The starting design is a 63-residue minibinder that lays its first strand alongside a strand of its target, a bacterial nucleotidyltransferase domain-containing protein.

Target sequence: MHEKSFNSVQIFYPEFSKKHILNILSKNIHRLNEVLPLAKVILFGSYAKGRYSIESDVDLLIVYKGDRKSDVYSTVKKILRIPRLEPHIYTEGEYEEMKDTIGKMLSDGCEVIW

Starting design: SDNRLVRVRLSRPREDIAVLRRNGIDIKDAEKIEYDPKEKSLYFEITPAIAERIFRILKDHAQ

Predicted starting complex, target first:
Amino acid sequence: MHEKSFNSVQIFYPEFSKKHILNILSKNIHRLNEVLPLAKVILFGSYAKGRYSIESDVDLLIVYKGDRKSDVYSTVKKILRIPRLEPHIYTEGEYEEMKDTIGKMLSDGCEVIW
Amino acid sequence: SDNRLVRVRLSRPREDIAVLRRNGIDIKDAEKIEYDPKEKSLYFEITPAIAERIFRILKDHAQ
């Protein structure tokens, strides 16, 4: 965490830059794929747009192959180890059903990871 | 490009805002402007470049 302070003024920097978030993803995404076979992973929201702050979530779309699994949310968080991660997790079937809604989520800017 | 924002806290907002205005900075266009009455502090989000100017102006004024 980066912080700058003097008397009445404090400045709080985001703990992790977009570049650092992308680096964490590149290090851990293959480990995630080994336990949750991935069809699609897309960064969106504030971090993808490059307009984020210390309070911004890291919004990540995750689409995985196969039938719905329990504990996917906790598995994703444990393996990726991204601070403030907000995973949006779907099976391929769920993704196709939600395609228009997800398209709107991604429409302001996104970055393909997988 | 990466246009990250920083969060700024002013613990003497009336005095600090007056100083900033005299130095050509108006924070009305900053994002997520909010006042915390317990801390008596104003918070907002702005680019690092402007935040550095704010920091320098308020530091120089205090000295």
């Amino acid at each position: 965490m980066h912080e700058k302070s003097f008397n009445s003024v404090q400045i709080f920097y985001p703990e992790f830059s977009k570049k650092h978030i992308l680096n964490i993803l590149s290090k851990n995404i293959h480990r995630l794929n080994e336990v949750l076979p991935l069809a699609k992973v897309i960064l969106f929201g504030s971090y993808a747009k490059g307009r984020y702050s210390i309070e911004s979530d890291v919004d990540l779309l995750i689409v995985y192959k196969g039938d719905r699994k329990s504990d996917v949310y906790s598995t994703v968080k444990k393996i990726l180890r991204i601070p403030r991660l907000e995973p949006h997790i779907y099976t391929e079937g769920e993704y196709e059903e939600m395609k228009d809604t997800i398209g709107k989520m991604l429409s302001d800017g996104c970055e393909v990871i997988w | 490009s990466d246009n990250r924002l920083v969060r700024v806290r002013l613990s003497r907002p009336r005095e600090d805002i007056a100083v900033l205005r005299r130095n050509g900075i108006d924070i009305k266009d900053a994002e997520k402007i909010e006042y915390d009455p317990k801390e008596k502090s104003l918070y907002f989000e702005i680019t690092p470049a402007i935040a550095e100017r704010i920091f320098r102006i308020l530091k120089d004024h205090a000295q």

Binder R7 and R9 make backbone hydrogen bonds with target F12 and Q10, while the binder's N-terminal end follows the target loop around G50 and Y52. From the binder's second helix, F55 rests against target K4, S5, F6, V9 and I11. All structures and outcomes here are computed, not measured. Mutated positions always belong to the binder.

Round 1 tries R4Q + R9L. R4 lies against target P14 and Y52 and bonds to the G50 backbone; R9 pairs with target Q10. Is this variant a stronger binder, a weaker binder, or unchanged?

Prediction: Essentially unchanged, so the starting design stays. The variant cannot be placed reliably on the target, leaving its contacts unknown.

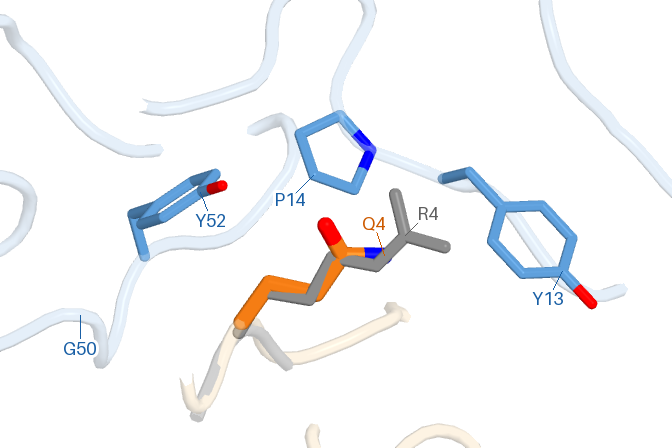
R4Q, with the old side chain in gray, the new one in orange, and target Y13, P14, G50 and Y52 in blue. Each close-up shows one of several predicted models, with close polar atoms joined by dashes; the text follows the consensus of the predictions, so the two can differ.

Round 2 tries N3L + I54L. N3 makes a backbone hydrogen bond with target G50, and I54 grazes target V9. Does the binder attach better than before?

Prediction: No, about as before. The pose is uncertain, but a backbone bond plausibly has little need for asparagine.

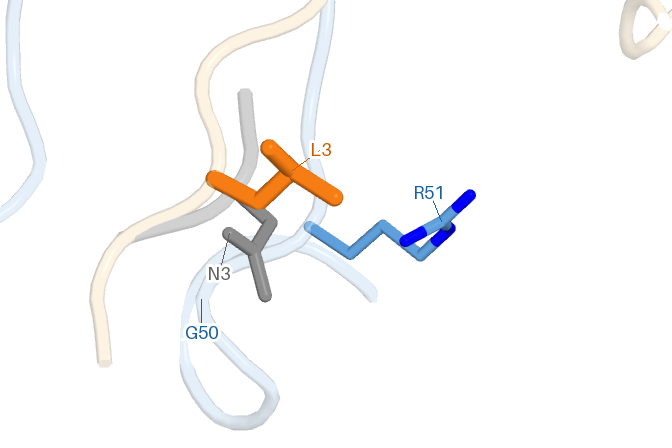
N3L beside target G50 and R51.

In round 3, R4A + A62L changes the loop arginine against target P14 and Y52 and a helix alanine against target F6. Is affinity left intact?

Prediction: Yes, it is about the same. A4 keeps target G50 and Y52 but loses P14, while L62 reaches target F6 and N7. The effects may be small or may cancel.

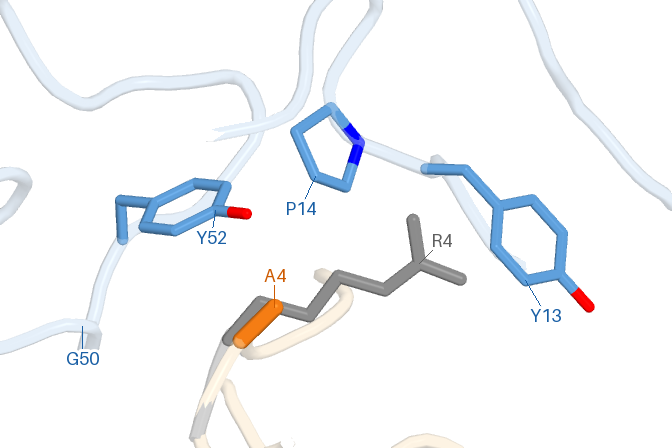
R4A with target Y13, P14, G50 and Y52.

Round 4 brings E45P + E52Y. E45, in the third strand, hydrogen-bonds to target S53; E52 forms a salt bridge with target K4 and a hydrogen bond with Y13. How is the thermodynamic favourability of binding affected?

Prediction: It goes down, and no dependable pose emerges. Proline can disrupt a strand and tyrosine cannot keep a salt bridge, so either could be responsible.

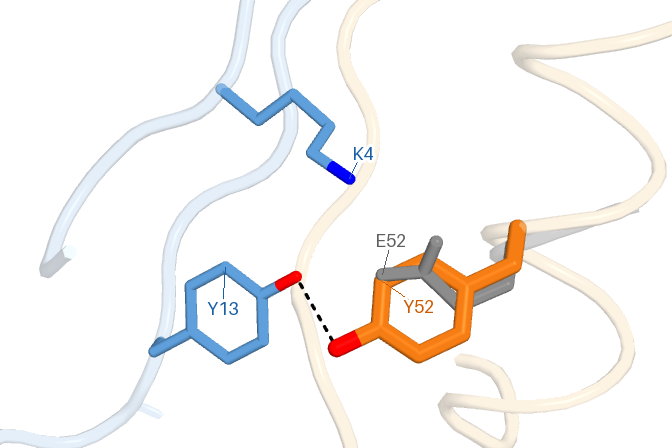
E52Y near target K4 and Y13.

Round 5 tries R7N + R9E + E52K. R7 contacts target F12 and I54 and pairs its charge with E55, R9 bonds to target Q10, and E52 bridges to target K4. True or false: this variant binds less tightly than the best design so far?

Prediction: True. Its contacts are unresolved, but the mutations probably remove both salt bridges and put a like charge near target K4.

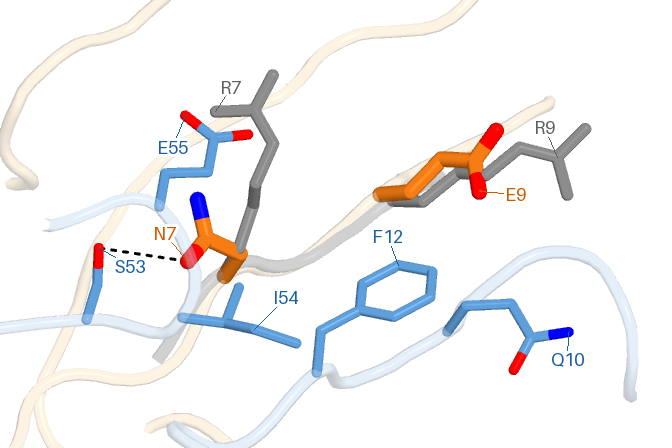
R7N and R9E with target Q10, F12, S53, I54 and E55.

Round 6 combines V6M + R12L + E45H. V6 nestles against target I11 and Y13, R12 touches target S8, and E45 bonds to target S53. Stronger binder, weaker binder, or no change?

Prediction: Weaker binder, with an uncertain placement. Methionine may crowd the valine's site, though the other mutations could matter as much.

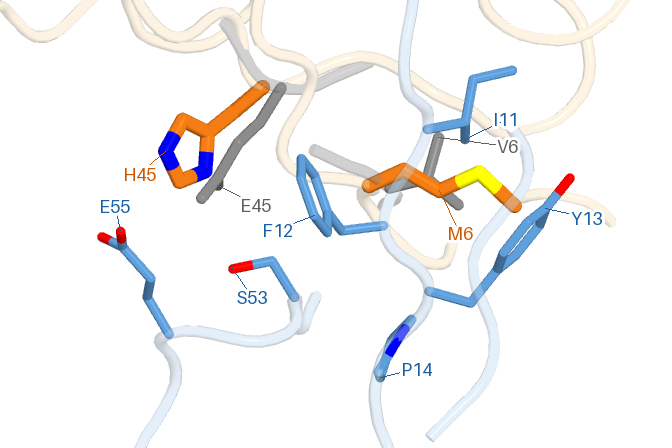
V6M and E45H laid onto the earlier design's pose, with target I11, Y13, S53 and E55.

Round 7 tests N3L + E45D + I54V, where the old residues bond to target G50, bond to target S53 and graze target V9, respectively. Does the binder attach better?

Prediction: No, it attaches less well, and its pose is unclear. Since N3L appears tolerated in round 2, the shorter side chains at 45 and 54 are likelier causes.

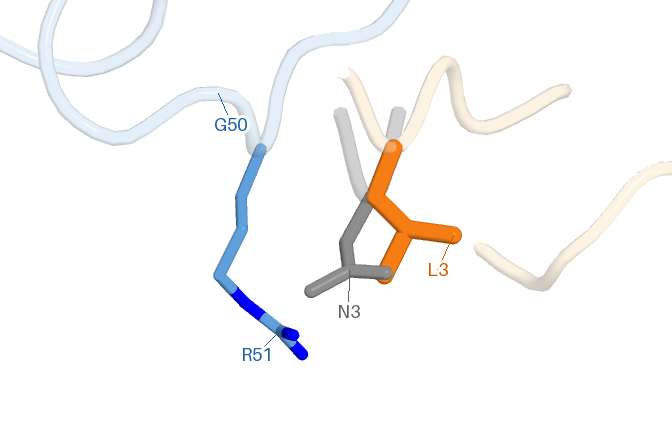
N3L next to target G50 and R51.

Round 8 tries L10Q + F55Y + L58M. All three original residues touch target V9, and F55 also covers target K4, S5, F6 and I11. Does affinity stay intact?

Prediction: No, it drops. No reliable structure shows why, but adding an amide and a hydroxyl to a largely hydrophobic cluster is probably costly.

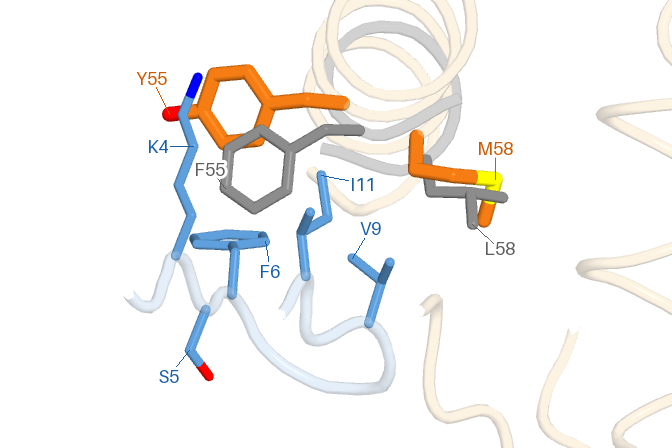
F55Y and L58M laid onto the earlier design's pose, with target K4, S5, F6, V9 and I11.

Round 9 makes P48E + A62L in the second helix. P48 has no lasting target contact, and A62 touches target F6. What happens to the favourability of binding?

Prediction: It goes up greatly, and both mutations are carried forward. E48 lies against target Y13 and L62 against target N7. Binder L5 shifts from target R51 to S53, while binder R7 and R9 lose some packing. Glutamate may help by extending the helix's contact surface, especially as A62L brings no gain alongside R4A in round 3.

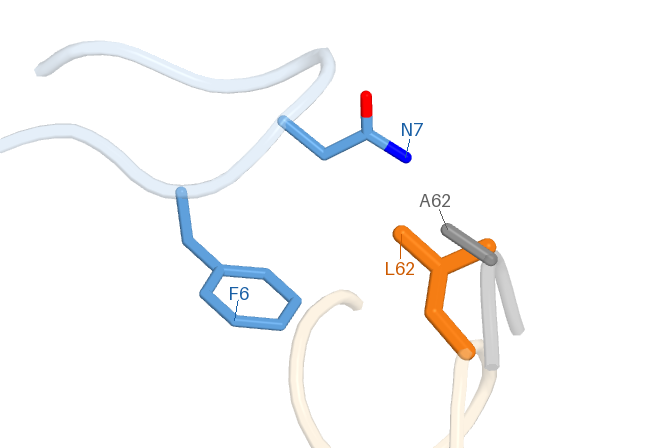
A62L with target F6 and N7.

Round 10 tries S1Q + E48P. S1 brushes target G50, and E48 rests on target Y13. True or false: the variant binds less tightly than the best design so far?

Prediction: True, far less tightly, with no trustworthy pose. L62 is still present, which suggests that E48 matters, although S1Q clouds the comparison.

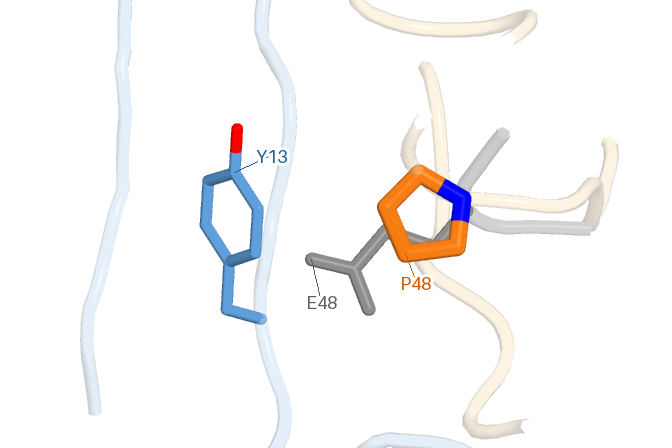
E48P beside target Y13.

In round 11, V6K + F55H replaces the valine on target I11 and Y13 and the phenylalanine on the patch around target F6, V9 and I11. Stronger binder, weaker binder, or no change?

Prediction: A much weaker binder. The new contacts cannot be assigned, but a charged lysine and a smaller, polar ring likely suit this hydrophobic surface poorly.

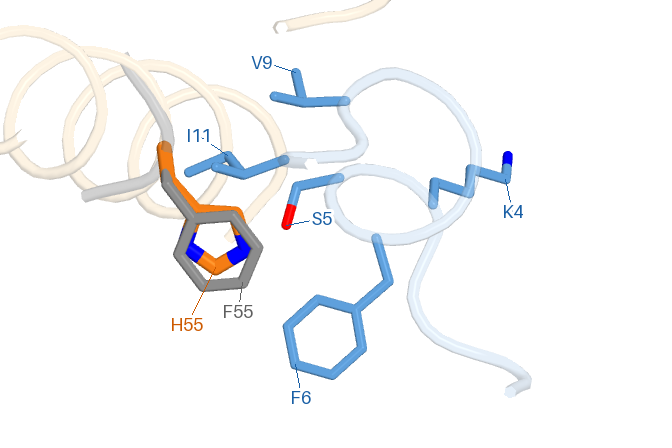
F55H with target K4, S5, F6, V9 and I11.

Round 12 tests L5F + D16E. L5 bonds to the backbone of target Y52 and touches S53; D16, in the first helix, hydrogen-bonds to target S8. Does the binder attach better than before?

Prediction: Yes, and both mutations are kept. F5 retains those contacts and adds target R51, while E16 still bonds to target S8. Binder R9 and S11 gain packing against target Q10 and S8, respectively. An aromatic ring beside arginine is often favourable, though its share of the gain is not isolated.

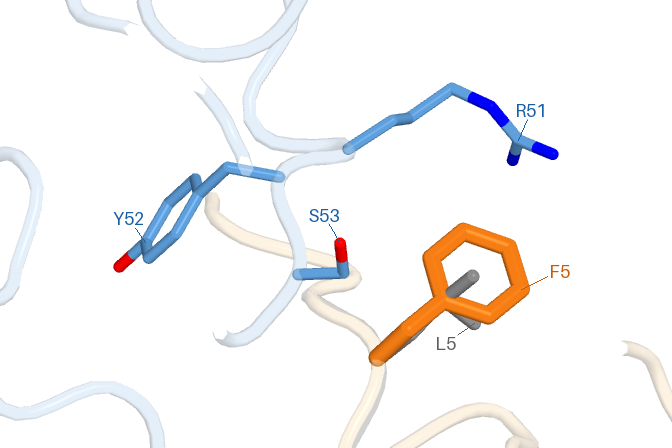
L5F with target R51, Y52 and S53.

Round 13 brings A18E + A51G + R53K, all in helices. A51 only skims target I11, and the others make no consistent target contact. Is affinity left as it was?

Prediction: No, it actually increases, and all three are carried forward. The new residues engage the target no more than the old, although binder L62 gains packing against target F6 and N7. Contacts at the mutated sites do not explain the result.

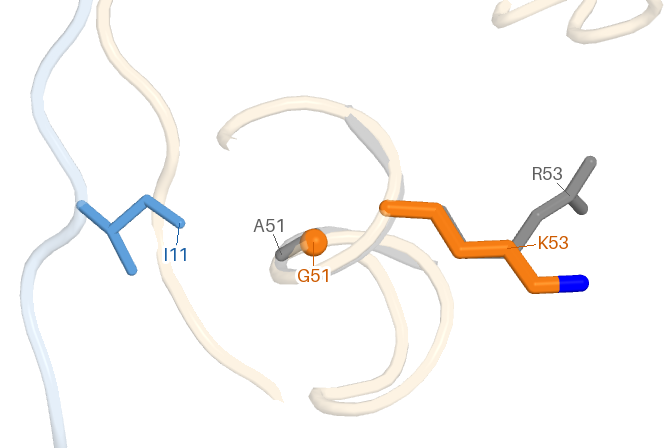
A51G and R53K with target I11.

Round 14 tries S11A + K59E. S11 bonds to the backbone of target S8 through both its backbone and its hydroxyl; K59 leans on target F6. How is the favourability of binding affected?

Prediction: It is about the same, and neither mutation is kept. A11 retains the backbone bond and E59 still touches target F6, so the hydroxyl and the positive charge seem dispensable.

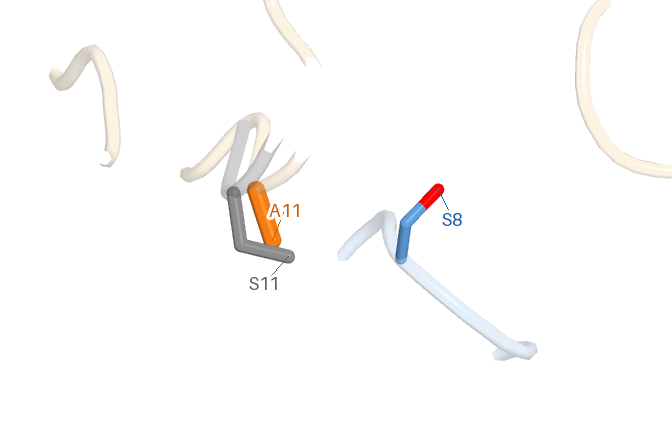
S11A beside target S8.

Round 15 combines N3E + L10F + E45Y. N3 bonds to target G50, L10 sits against target V9, and E45 now only brushes target S53. True or false: this variant binds less tightly than the best design so far?

Prediction: True, by a wide margin. The pose is unresolved; bulky rings at 10 or 45 may fit poorly.

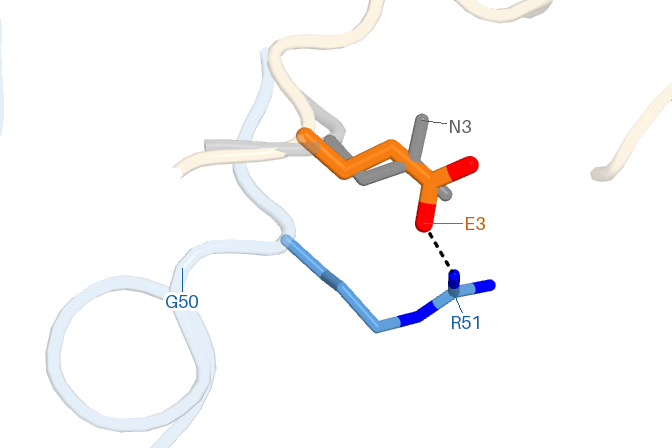
N3E near target G50 and R51.

Round 16 pairs S1Q + K59E. S1 lightly touches target G50, and K59 lies against target F6. Stronger binder, weaker binder, or no change?

Prediction: No real change, so the best design so far stays. Q1 grazes target K18, and E59 keeps target F6. This tolerance of S1Q points to E48P as the likely cause of the loss in round 10.

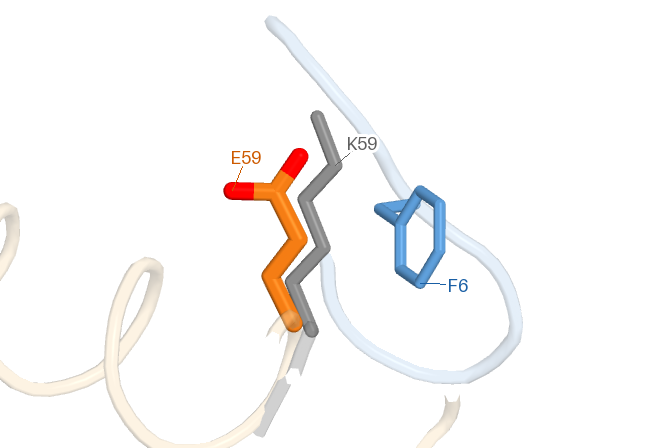
K59E beside target F6.

Round 17 tries N3Q + E45Y. N3 has its backbone bond to target G50, and E45 its faint contact with target S53. Does the binder attach better?

Prediction: No, far less well. Q3 adds a hydrogen bond to target R51, and Y45 lies against target S53 and bonds to E55, but binder R4 loses its backbone bond to target G50. These contacts do not readily explain so large a drop. Replacing E45 is the feature shared with several other losses.

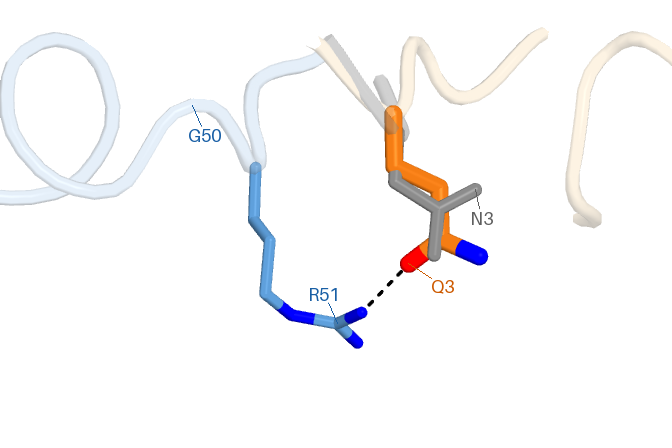
N3Q with target G50 and R51.

Round 18 tests V6A + L10S + E16V. V6 contacts target I11 and Y13, L10 contacts target V9, and E16 bonds to target S8. Does affinity remain intact?

Prediction: No, it drops steeply, and the binder has no clear placement. Shrinking V6 and L10 probably strips hydrophobic packing from the paired strands.

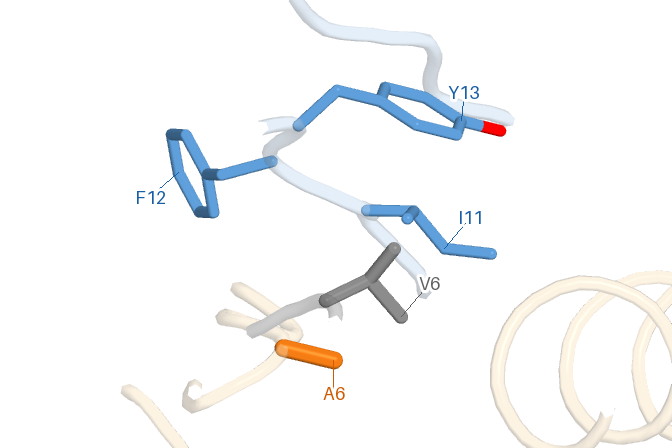
V6A laid onto the earlier design's pose, with target I11, F12 and Y13.

Round 19 makes N3I + E16V, replacing residues that hydrogen-bond to target G50 and S8, respectively. How does the favourability of binding respond?

Prediction: It is roughly unaffected, and neither mutation is kept. I3 adds a backbone bond to target Y52 and touches R51, while V16 scarcely reaches target S8. Binder R4 again loses its bond to target G50, so that loss alone is unlikely to explain round 17. Likewise, the drop in round 18 probably owes more to V6A or L10S than to E16V.

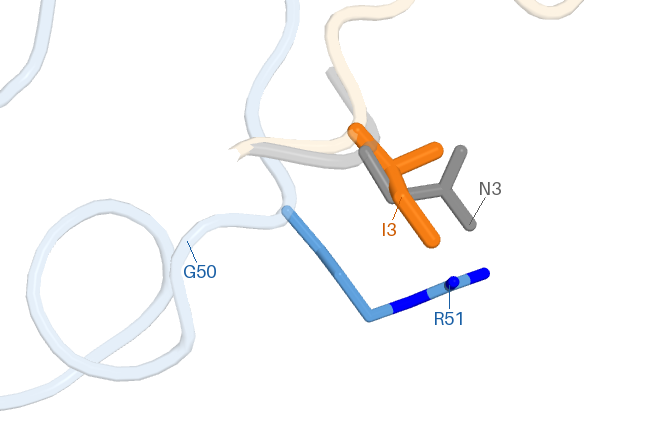
N3I beside target G50 and R51.

The best design overall comes from round 13. It carries L5F + D16E + A18E + P48E + A51G + R53K + A62L, has a confidently modelled interface, and is predicted to bind far better than the start.

Final design: SDNRFVRVRLSRPREEIEVLRRNGIDIKDAEKIEYDPKEKSLYFEITEAIGEKIFRILKDHLQ

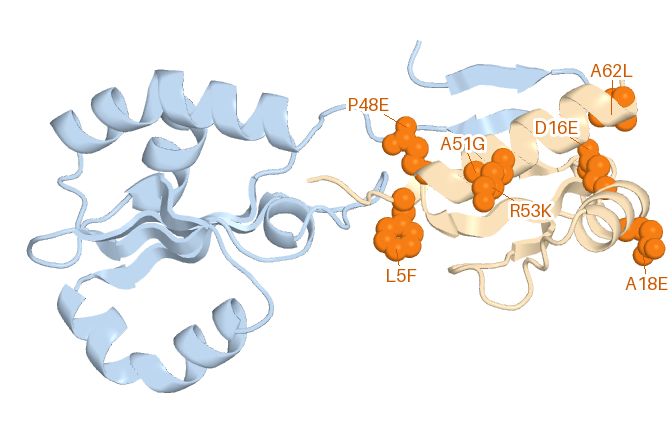
The whole final complex, with the target in pale blue, the binder in pale orange, and side chains that differ from the start as orange spheres.

For this target, the predictions favour a binder whose backbone pairs with target S8, Q10, F12, G50 and Y52, backed by hydrophobic side chains over target V9 and I11. That means aliphatic residues at binder V6, L10 and L58 and a nonpolar ring at F55. Around this core they favour glutamate at binder 48 against target Y13, glutamate at 52 near target K4, and phenylalanine at 5 beside target R51. Leucine at binder 62 fits against target F6 and N7, though its own benefit is unproven.

Binder positions 1, 3, 4, 11, 16 and 59 appear to accept some variation. Because mutations always come in groups, each preference is an inference. The predictions argue against proline at 48, polar or differently sized residues at 6, 10 and 55, and giving up the glutamate at 52. They also favour keeping E45: despite its light contact, every variant that replaces it is predicted to bind more weakly.